User: Which surface of the target, melon cysteine proteinase inhibitor A-like, does this nanobody cover?

Target: MSIMSAFKPIEDINDNLEVQDLGNLTVDDHNKKTGENLKFVRVVNGLAASFSDPISPLGGVLYELVLEAITTSKINWTYKARVSKSKAITPPFHMLYSFQSFKPVLEYEHQH

Starting nanobody: QVQLQESGGGLVQPGGSLRLSCAASGSISSFYLAGWYRQAPGKQREPVAISLSADVTDYAEPVKGRFTISRDNAQNKVYLQMNSLKPEDTAVYYCWLLDSDTKTISWGQGTQVTVSS

Expert: It covers a face of strands, the adjoining loops and the N-terminus. Numbering is sequential along each chain, with no antibody scheme. All structures here are modelled, so every effect on binding is a prediction.

User: Each trial modifies the template, the best design so far. What does L52Q in CDR2 do?

Expert: It scores below the template. Leucine lies against target S86, L96, Y97 and S98, and polar glutamine may suit that partly greasy patch less. The model cannot place this variant reliably, so that is an inference.

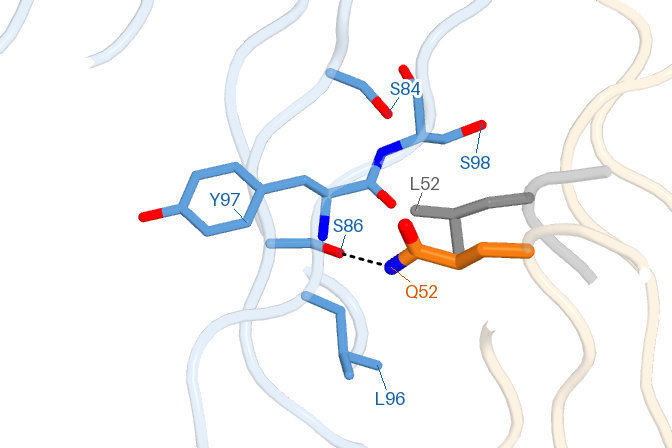
L52Q near target S86, L96 and S98, with the old side chain gray, the new one orange and target residues blue. In every panel, a dashed line is a polar contact in that particular model; a bond that most other predictions lack is treated as absent in the text.

User: And L98N in CDR3?

Expert: This also scores below. Leucine meets the hydrophobic target residues M4 and F51, probably poor company for asparagine, though the new pose is uncertain.

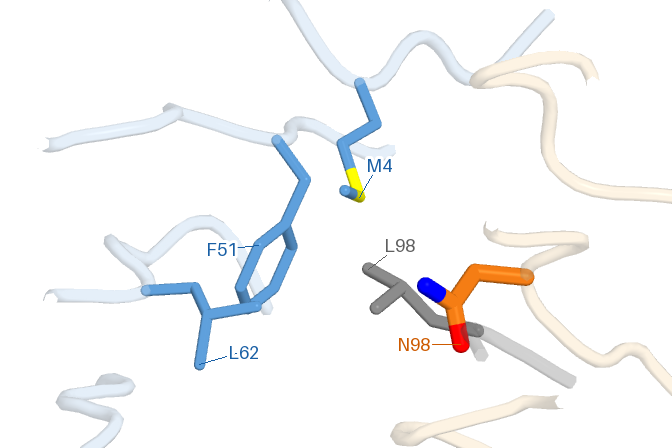
L98N beside target M4, F51 and L62.

User: What about F31K in CDR1 with I105W in CDR3?

Expert: The pair scores below the template. Originally F31 touches target Q100 and S101, and I105 touches target S2 and I3. No dependable pose emerges, and either replacement could be responsible.

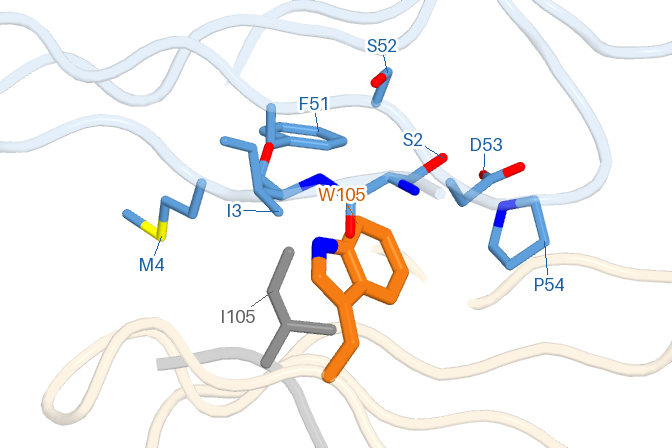
I105W near target S2, I3 and F51.

User: How does S100W in CDR3 fare?

Expert: It scores far above and becomes the template. Serine only grazes target L62, R82 and Q100. Tryptophan packs against those plus E64, V83 and S84, and hydrogen-bonds to E64. Its broad ring apparently fills unused space while offering a donor to the acid.

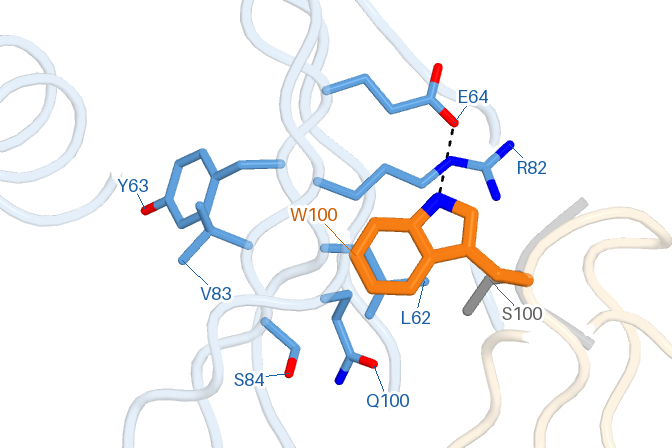
S100W among target L62, E64, R82 and Q100.

User: What happens with K103V in CDR3?

Expert: It scores about level, so the template keeps lysine. Valine gives up the salt bridge to target E64, retains M4 and F7, and adds A49. The extra packing may offset the lost charge pair.

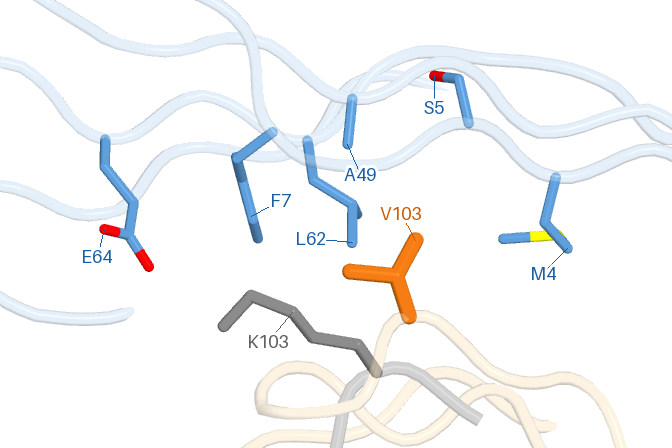
K103V near target M4, F7, A49 and E64.

User: And K103V together with D58Q in CDR2?

Expert: Together they score far above the template, and both are carried forward. Glutamine keeps aspartate's contacts with target A88, I89 and L96 and its hydrogen bond to the I89 backbone, but lets go of T90. Valine now meets target F7, A49 and L62. Since K103V alone changes little, D58Q probably drives the gain, perhaps because a neutral amide is easier to bury than a charge.

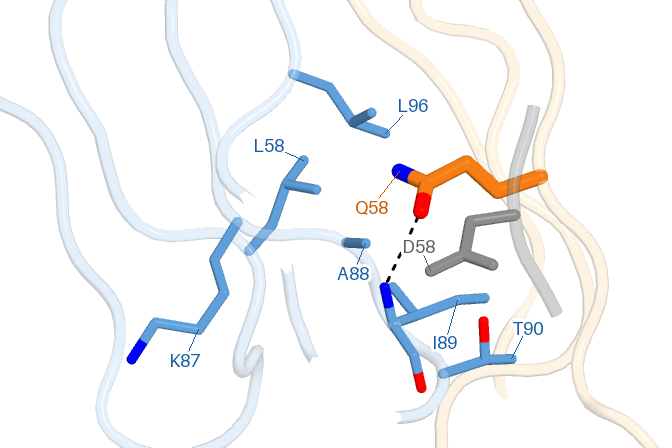
D58Q beside target A88, I89, T90 and L96.

User: What does reverting with W100S do?

Expert: The design scores far below the template. The ring's extensive packing and its hydrogen bond to target E64 disappear. Binder D101 regains a salt bridge with target R82, evidently too little to compensate.

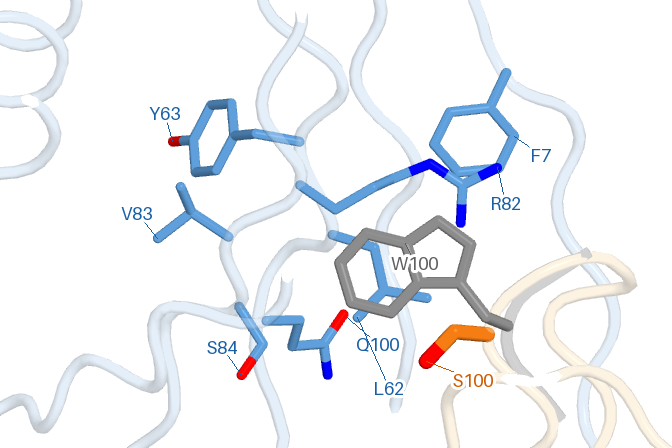
W100S near target F7, L62, R82 and Q100.

User: How about F31P with W96F in CDR3?

Expert: That scores below the template. Proline abandons phenylalanine's contacts with target R82, Q100 and S101, while F96 still touches target L58, as tryptophan does. This points toward position 31, but the trial cannot separate the two.

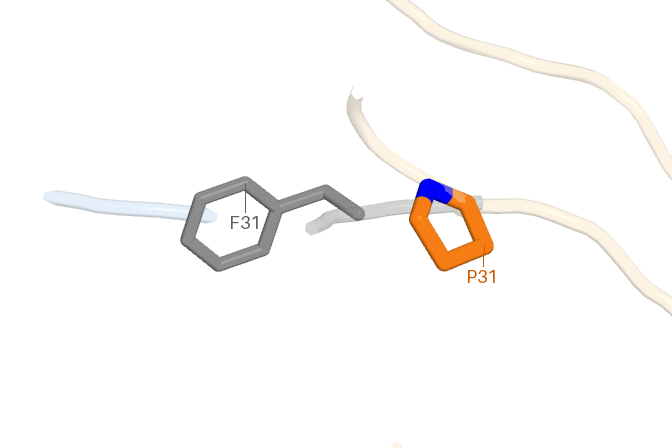
F31P, with the old binder overlaid on the new pose and no target residue near enough to draw.

User: And L33I in CDR1 with W100Y?

Expert: This combination scores below the template. Either residue at 33 only brushes the target. Tyrosine keeps much of the ring packing and hydrogen-bonds to the backbone of target Y63 and V83, but loses E64 and S84, suggesting it fills the site less well.

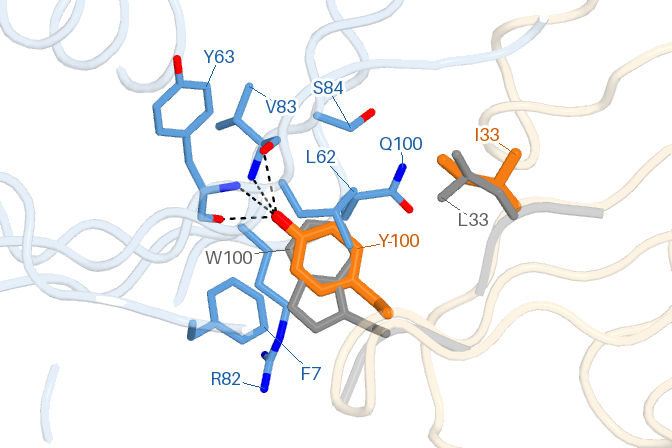
W100Y and L33I, with target L62, Y63, R82 and V83.

User: What comes of A54P and Q58S, both in CDR2?

Expert: They score far below the template. Position 54 makes no lasting contact either way. Serine keeps the hydrogen bond to the target's I89 backbone but seems too short to pack against I89 and L96. Proline could also affect the loop.

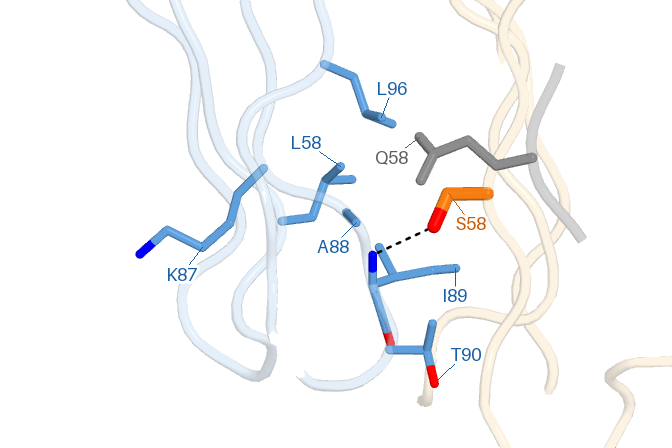
Q58S beside target A88, I89 and L96.

User: What about F31W with W100F?

Expert: The result scores far below the template. F100 touches only target M4 and L62 and cannot hydrogen-bond to E64. W31 reaches target F7, L62, R82 and Q100, part of the surface W100 occupies in the template. The rings may compete for space, though their effects are not separated.

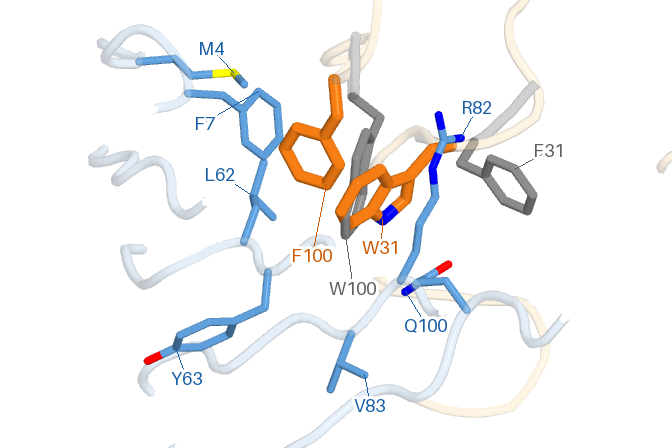
W100F and F31W near target F7, L62, R82 and Q100.

User: And A54P alone?

Expert: It scores on a par with the template, which keeps alanine. Neither residue steadily contacts the target. That makes Q58S the likely cause of the earlier pair's large drop.

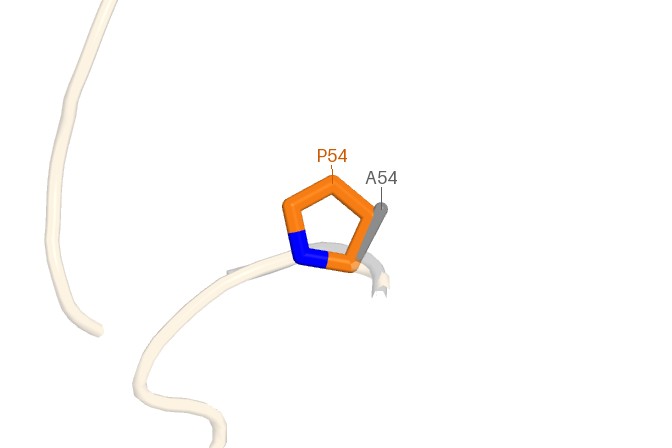
A54P, with no target residue close enough to show.

User: How does S53K in CDR2 do with I105V?

Expert: Far below the template is where this pair scores. Lysine loses serine's hydrogen bond to target S98, and valine trades isoleucine's contact with target D53 for S2. Binder W100 also stops packing against target E64. Any of these changes might contribute.

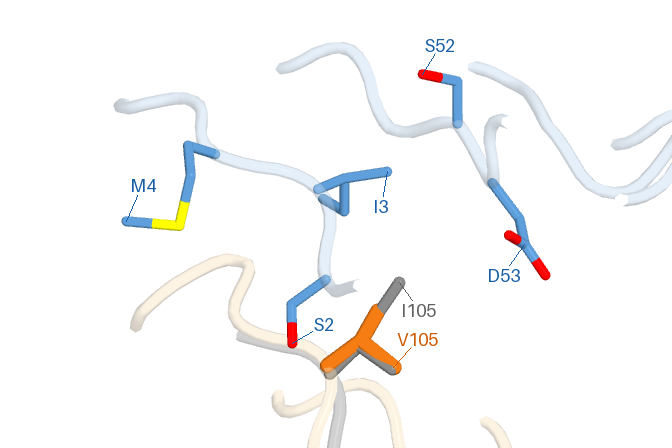
I105V near target S2 and D53.

User: What about L52G with D101L in CDR3?

Expert: These score far below the template too. Glycine loses leucine's packing on target S98 and the backbone hydrogen bond to Q100, and binder F31 loses its contacts. L101 removes a negative charge near target E64 but hardly engages anything. A loosened CDR2 is a plausible cause, though unproven.

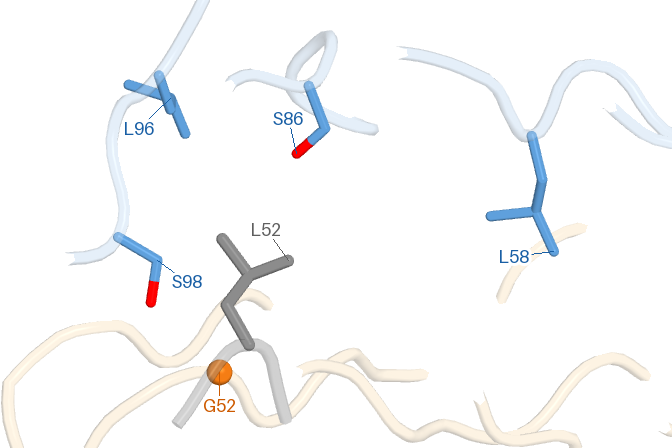
L52G near target S86, L96 and S98.

User: And T102S in CDR3?

Expert: It scores much the same, and threonine stays. Neither side chain holds a target contact, so the methyl group seems dispensable.

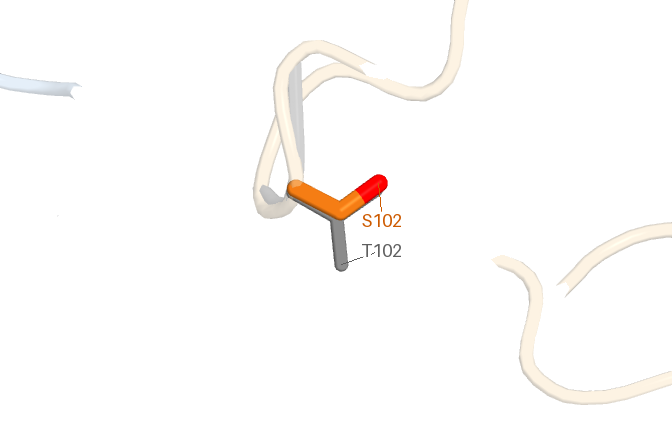
T102S, with no target residue within drawing range.

User: What does L33I do by itself?

Expert: It scores even with the template, which keeps leucine. Both isomers only skim the target around L58 and S84. W100Y therefore probably explains the drop when the two are combined.

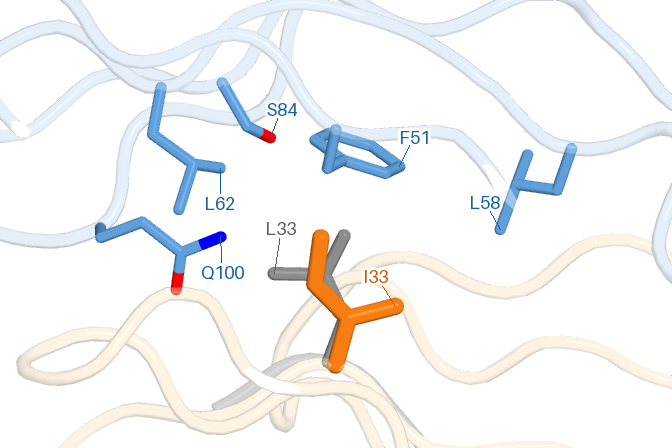
L33I near target L58, L62 and S84.

User: Which design is best overall?

Expert: The one carrying D58Q, S100W and K103V. It scores far above the start, with a confidently modelled interface.

Final nanobody: QVQLQESGGGLVQPGGSLRLSCAASGSISSFYLAGWYRQAPGKQREPVAISLSADVTQYAEPVKGRFTISRDNAQNKVYLQMNSLKPEDTAVYYCWLLDWDTVTISWGQGTQVTVSS

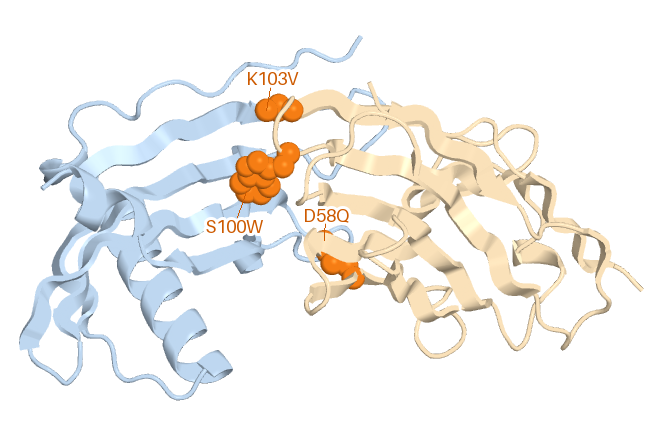
The final complex, with the target pale blue, the binder pale orange and the replaced side chains as orange spheres.

User: What does this target want from a binder?

Expert: The predictions most clearly favor tryptophan at binder position 100, covering target L62, R82 and V83 and donating a hydrogen bond to E64. At binder 58 they favor glutamine, neutral and long enough to pack against target I89 and L96 while bonding to the I89 backbone.

They also favor leucine at binder 52, against target S98, and at 98, against target F51. Keeping binder F31, S53 and I105 looks prudent, though those change only in pairs. Valine fits at 103, and positions 33, 54 and 102 tolerate the replacements tried.

Avoid shrinking binder residues 100 or 58, putting polar amides at 52 or 98, or giving up packing for a salt bridge to target R82.